Shaping a minibinder for a Cu-Zn superoxide dismutase

The target is an Actinomycetes protein, or one domain of it, from the Cu-Zn superoxide dismutase family.

Target sequence: MHLLMAFALAASFAPAPGELISYDERVPAGARATVMVLPVAGRTAVALRVTGLLPHRDYGTHAHVNPCGPKPEDAGPHYQNVPDPVSPSTDPSFANPRNEIWLDFTTDGRGRGIAHTVVPWQFTDRRANSIVLHAERTHTEPGHAGTAGARLGCLTVRF

The starting binder has 88 residues: MSKKKRKKIIKQYQKAFDFLAILYTMALDNDVVSKEDKKELKKQLKEADKLKKKLKKNGNKNFNPDEVFEFLYDFLDGFFDIAERAAR

In silico complex, binder last:
Amino acid sequence: MHLLMAFALAASFAPAPGELISYDERVPAGARATVMVLPVAGRTAVALRVTGLLPHRDYGTHAHVNPCGPKPEDAGPHYQNVPDPVSPSTDPSFANPRNEIWLDFTTDGRGRGIAHTVVPWQFTDRRANSIVLHAERTHTEPGHAGTAGARLGCLTVRF
Amino acid sequence: MSKKKRKKIIKQYQKAFDFLAILYTMALDNDVVSKEDKKELKKQLKEADKLKKKLKKNGNKNFNPDEVFEFLYDFLDGFFDIAERAAR
């Protein structure tokens, strides 16, 4: 038990850096993200740092089910702790920042972004396998909840 | 800025302070974080707690959302640097 707890704590504290796959000029070539996934007492804390983006711009950002691929849609839908039986999911009882992982940010004058969230659950058998940056801030209105426009970039991260 | 928008921003900053406390607790219990970096995290948490108390005490009178945002941005960015060092 002690060894397993020490290993899990060390692994969870390791940042997951990488170059973003770009699907659009609004994620410039060479843009990078670092994700940290921190399980904490029945919760999951997630932190994000992004560099090399356009300055003074909003990006909607979410954890997605699948790893990134050559096409934006390859990452699949948003990861939801309680899956919405309806796809695409725009019902705010499912598409919300407690059931999904939302990491929206606005870049500074140097194209840097930072975001954080804590969700009231931990991963078990199913996992998120990417983060995807979107063109717009994540909407919350009924019928549009969870939507954030075009997928601009992706980093494969096993949560 | 409206009272409703101000209250929402203050709540967001309170969540960010609580997030920093979580990070501090995890880092203190993690052997991969250096003693020097643990000291820096402890210092940063003390400064964040002072700001949190100041916002609670004076929230309607002297609230400056830009100042609080810049502090939290710099604090979280510094945390990523510590975590990257600890992972090497």
């Amino acid at each position: 038990m002690h060894l397993l707890m020490a290993f899990a704590l060390a692994a969870s504290f390791a940042p997951a850096p990488g170059e973003l796959i770009s699907y659009d000029e609004r994620v410039p070539a060479g843009a990078r993200a670092t994700v940290m996934v921190l399980p904490v007492a029945g919760r999951t804390a997630v932190a994000l740092r992004v560099t090399g983006l356009l300055p003074h711009r909003d990006y909607g950002t979410h954890a997605h089910v699948n790893p990134c691929g050559p096409k934006p849609e390859d990452a699949g839908p948003h990861y939801q702790n309680v899956p919405d039986p309806v796809s695409p999911s725009t019902d705010p009882s499912f598409a919300n920042p407690r059931n999904e992982i939302w990491l929206d940010f606005t870049t500074d004058g140097r194209g840097r972004g930072i975001a954080h969230t804590v969700v009231p659950w931990q991963f078990t058998d199913r996992r998120a396998n990417s983060i995807v940056l979107h063109a717009e801030r994540t909407h919350t209105e009924p019928g549009h909840a969870g939507t954030a426009g075009a997928r601009l970039g992706c980093l494969t991260v096993r949560f | 800025m409206s009272k409703k928008k101000r209250k929402k921003i203050i709540k967001q900053y309170q969540k960010a302070f609580d997030f920093l406390a979580i990070l501090y607790t995890m880092a203190l219990d993690n052997d991969v974080v250096s003693k020097e970096d643990k000291k820096e995290l402890k210092k940063q948490l003390k400064e964040a707690d002072k700001l949190k108390k100041k916002l609670k005490k004076n929230g309607n009178k002297n609230f400056n959302p830009d100042e609080v945002f810049e502090f939290l941005y710099d604090f979280l960015d510094g945390f990523f640097d510590i975590a990257e060092r600890a992972a090497r």

The site is a largely hydrophobic sheet surface, including target M36, L38, A47 and I114, bordered by target F13, R49, R112 and H116. The binder meets it mainly with helices 1 and 3. All structures and binding outcomes here come from computation, not experiment. Each mutant is built on the running best and compared with it.

Q: What do A16T and F69H do?

A: They give a predicted gain and become the running best. T16 hydrogen-bonds to target H116, which alanine only grazed. H69 packs against target D108, R112 and I114, where phenylalanine had no stable contact. Both polar side chains plausibly suit these polar neighbours, though their contributions can't be separated.

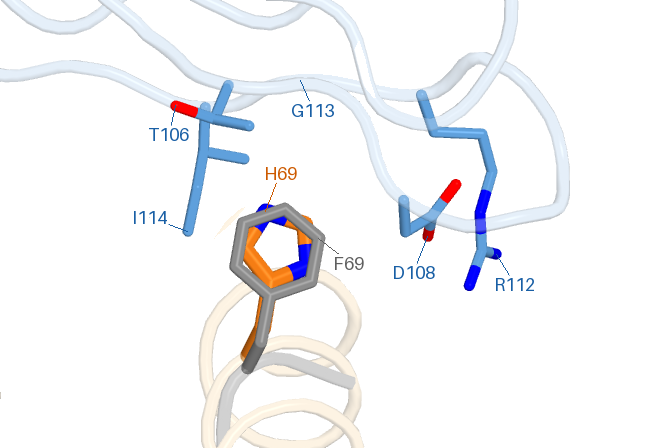
F69H near target D108, R112 and I114, with the old binder overlaid on the new pose (old side chain gray, new orange, target blue). The close-ups each come from a single predicted structure, whose polar contacts are dashed; the text counts only contacts that most of the models share.

Q: How about D77P with E84H?

A: The mutant ranks far lower and cannot be placed reliably. It removes D77's salt bridge to target R49 and replaces E84, which lay against target P15. Proline may also disrupt helix 3.

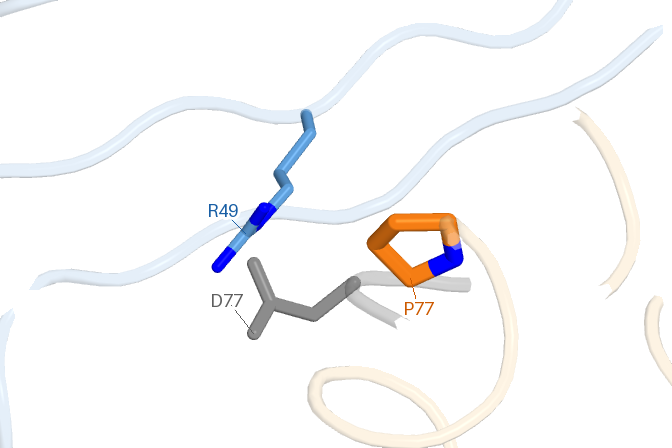
D77P beside target R49.

Q: What comes of N30R, L72S and A83L?

A: They are expected to hurt. R30 settles against target L9, but S72 loses leucine's hydrophobic contact with target I114, a possible cause. L83 adds bulk while touching the same target residues as alanine.

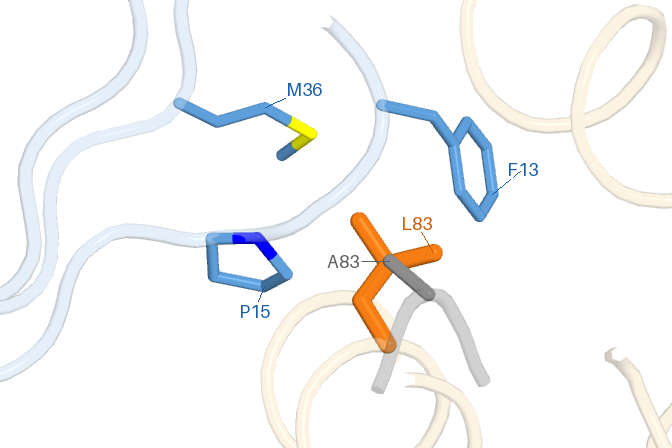
A83L with target F13, P15 and M36.

Q: And Y73H alone?

A: It scores below the running best. Histidine keeps target R112 and I114 but loses target R49 and T51, while other contacts rearrange. The shorter ring probably covers this patch less well.

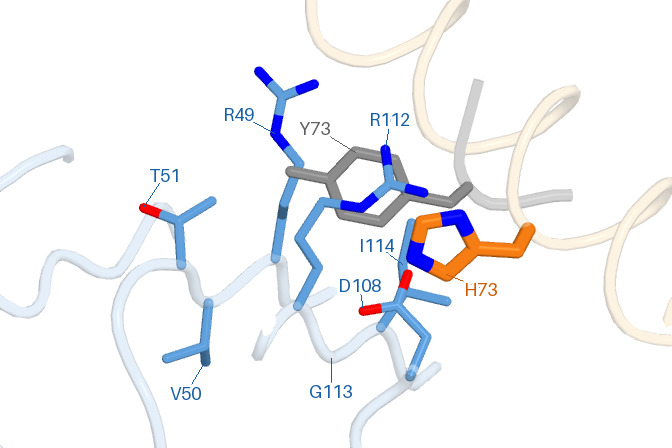
Y73H among target R49, T51, R112 and I114.

Q: What happens with F19Y?

A: The predicted loss is large. Both rings pack on target A45, A47, H116 and V118, so the contacts don't explain it. Perhaps the added hydroxyl is costly to bury on this mostly nonpolar patch.

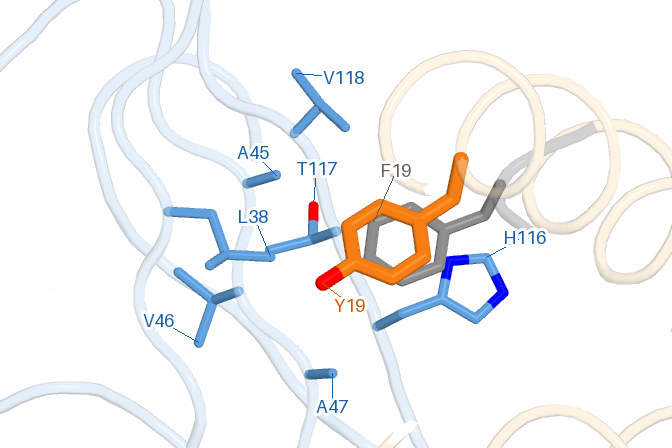
F19Y with target A45, A47, H116 and V118.

Q: How do F19V, M26I and E84R fare?

A: They rank far lower, with no dependable pose. Valine and isoleucine branch near the backbone and may fall short of the patches that F19 and M26 covered, the latter being target F13, L38 and V40. R84 also reverses a charge.

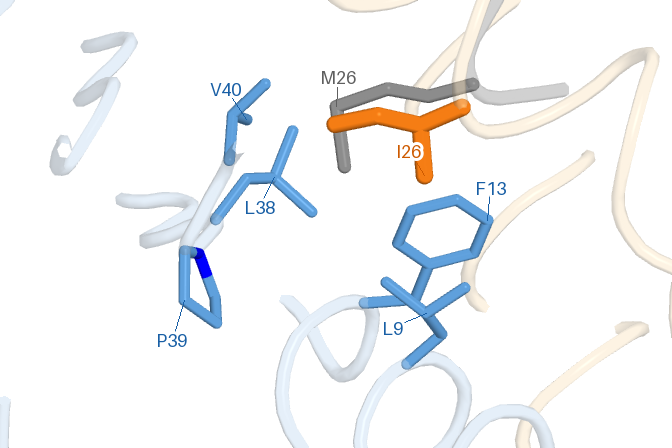
M26I near target F13, L38 and V40.

Q: What about A87F?

A: The ranking is essentially unchanged, and A87 stays. Phenylalanine reaches target A10, F13, A14 and P15, where alanine had no lasting contact. Binder H69 and Y73 lose contacts, however, which may offset the extra packing.

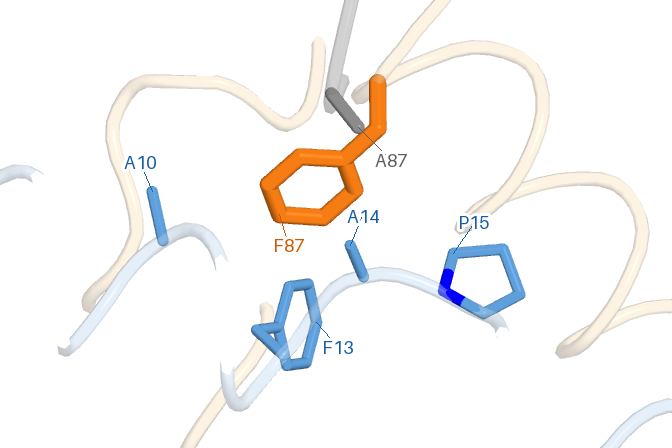
A87F beside target A10, F13, A14 and P15.

Q: Where do F19L, V33E and E70P lead?

A: To a large predicted loss and an unresolved pose. V33 and E70 only brushed the target, but F19 was well packed. Losing its ring, adding charge near target F13 or putting proline in helix 3 could each contribute.

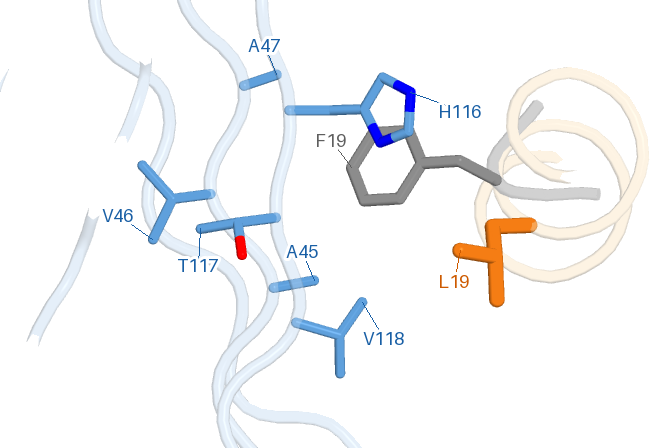
F19L, overlaid on the earlier pose, near target A45, A47, H116 and V118.

Q: What do L23V, F79Y and A83G change?

A: They score about level and are not kept. V23 packs more closely on target L38, Y79 trades target F13 for target A47, and G83 largely gives up alanine's packing. These changes may cancel out.

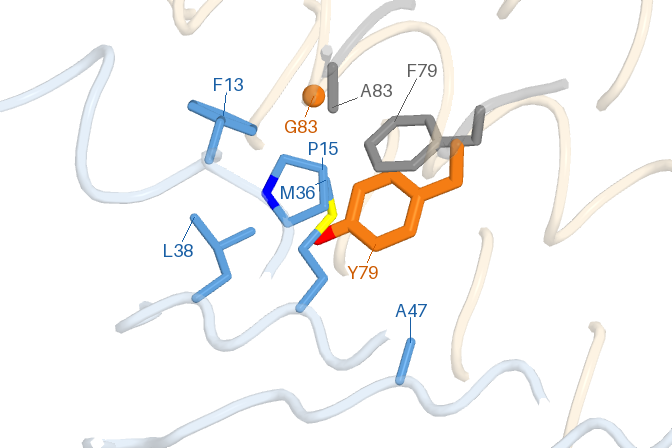
A83G and F79Y with target F13, P15, M36 and A47.

Q: How does E84R with A87L do?

A: It ranks far lower, and its placement is uncertain. Since position 87 tolerated phenylalanine, suspicion falls on R84, whose positive charge may be repelled by target R49.

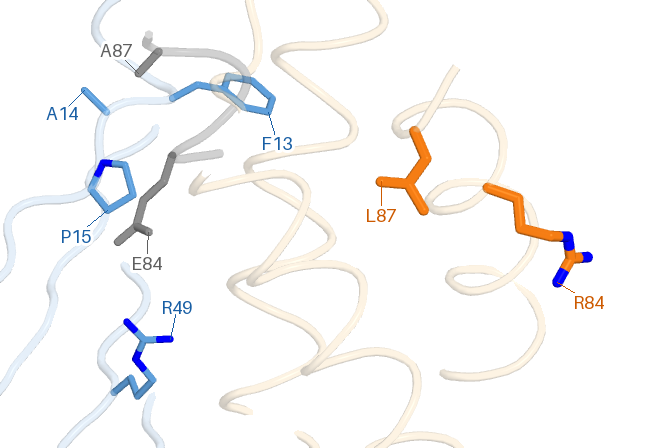
A87L and E84R, overlaid on the earlier pose, near target F13, P15 and R49.

Q: What does M26H do?

A: It is predicted to bind more tightly and becomes the running best. Histidine keeps target L38, leaves target F13 and V40, and hydrogen-bonds to the backbone of target P39, which methionine's side chain could not do. The pose shifts and binder Y73 bonds to target D108, so the benefit may be partly indirect.

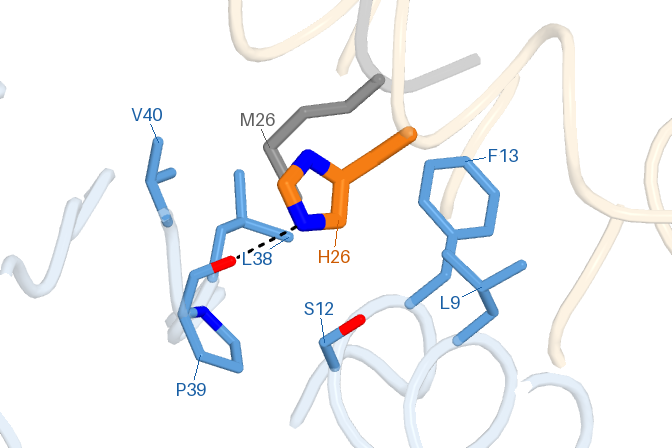
M26H with target F13, L38, P39 and V40.

Q: What follows from F19Y, F79L and D81A?

A: The mutant scores far below the running best. It adopts a different pose in which none of the three holds a contact. Gone are F19's packing, F79's contact with target F13 and M36, and D81's salt bridge to target R49. F19Y already fared badly alone.

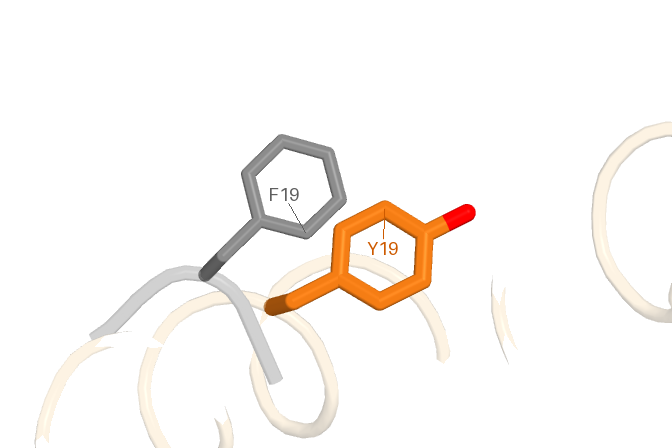
F19Y, with the old binder overlaid on the new pose and no target residue close enough to draw.

Q: And L76K with A83M?

A: They are expected to hurt badly. K76 still touches target I114, but brings a charge to a hydrophobic contact. M83 adds target F13 and P15, while binder T16 loses its hydrogen bond and F19 some packing. Either mutation might unsettle the fit.

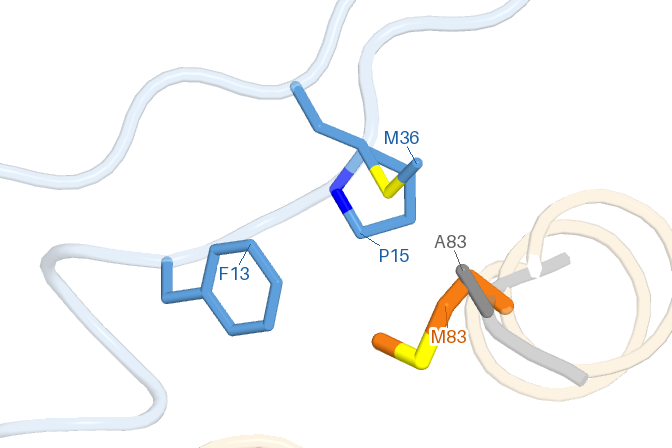
A83M beside target F13, P15 and M36.

Q: How do I22V, Y73F and L76A compare?

A: They rank much lower. V22 loses target V40 and A45, and A76 scarcely reaches target I114. F73 packs broadly but lacks the hydroxyl for bonding to target D108 and R112. The pose shifts, probably reflecting these combined losses.

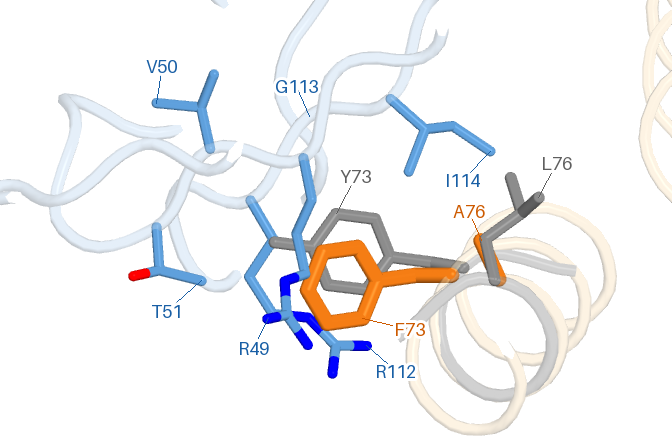
Y73F and L76A near target R49, R112 and I114, with the old binder overlaid on the new pose.

Q: What about F19M, L76W and F79M?

A: This mutant ranks higher and takes over as the running best. Leucine touched only target I114, whereas W76 spans target A47, L48, R49, I114 and H116 and hydrogen-bonds to the target L48 backbone. Both methionines touch less than the rings they replace, and binder H26 loses its hydrogen bond. Tryptophan's broad ring is the likeliest source of the gain, though it is never tested alone.

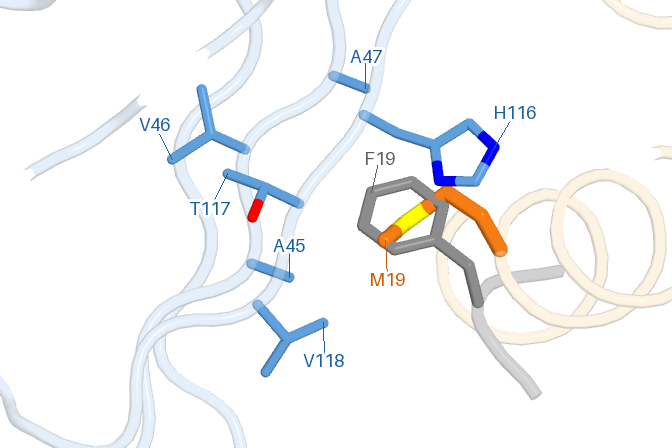
F19M with target A45, A47, H116 and V118.

Q: What is the effect of L23I, L72I and E84T?

A: A large predicted loss. I23 loosens leucine's hold on target M36, L38 and A47, while position 72 stays out of contact. Short, neutral T84 loses glutamate's hydrogen bond to target T34 and salt bridge to target R49. Binder W76 also loses its hydrogen bond, suggesting wider disruption.

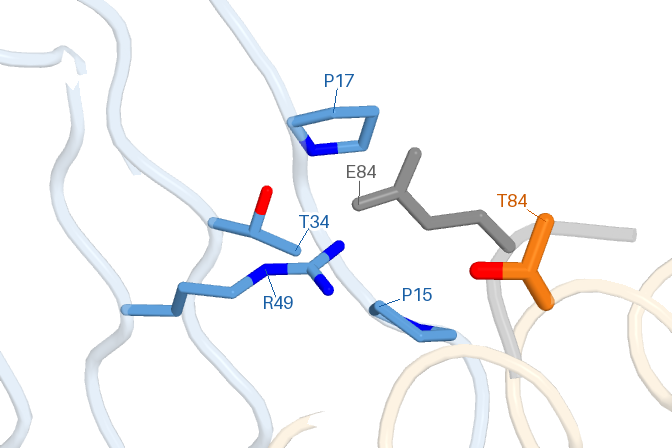
E84T near target P15, P17, T34 and R49.

Q: How do N30H and Y73F fare?

A: They score far below the running best. H30 keeps target F13 and adds a hydrogen bond to the target A10 backbone. F73 retains its packing but loses the bond to the target R112 backbone. That hydroxyl may matter, although N30H could share the responsibility.

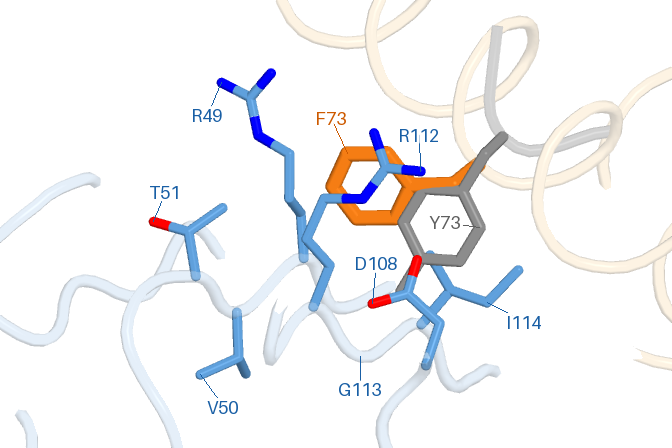
Y73F among target R49, D108, R112 and I114.

The overall best carries A16T, F19M, M26H, F69H, L76W and F79M. It ranks far above the start, with a confidently predicted interface.

Final sequence: MSKKKRKKIIKQYQKTFDMLAILYTHALDNDVVSKEDKKELKKQLKEADKLKKKLKKNGNKNFNPDEVHEFLYDFWDGMFDIAERAAR

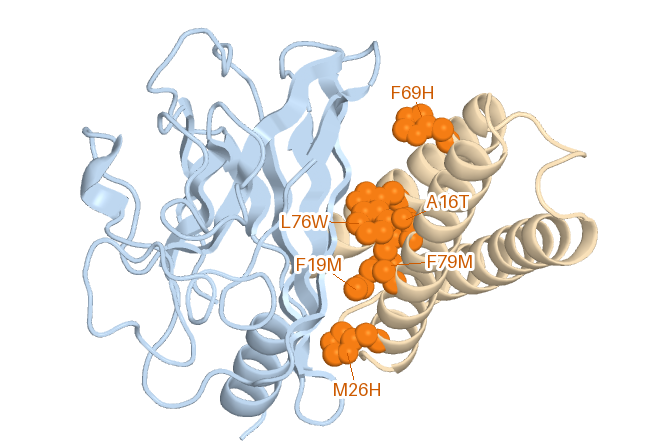
The final complex, with target pale blue, binder pale orange and changed side chains as orange spheres.

For this target, the predictions favor a hydrophobic centre ringed by polar contacts. Binder W76 and F80 lay large aromatic rings across the sheet around target A47, with L23 beside them. Position 19 appears to need a nonpolar side chain: phenylalanine, or methionine in the company of W76 and M79. Histidine is preferred to methionine at 26, against target F13 and L38.

Around the edge, binder T16 bonds to target H116, H69 to target D108, and Y73 to the target R112 backbone. Acidic binder residues meet the target's arginines: D77, D81 and E84 pair with R49, and E70 with R110 and R112.

The predictions argue against tyrosine at binder position 19 and histidine at 73. Evidence from combined mutations also cautions against phenylalanine at 73, replacing E84, small or charged residues at 76, bulk at 83, and proline in helix 3.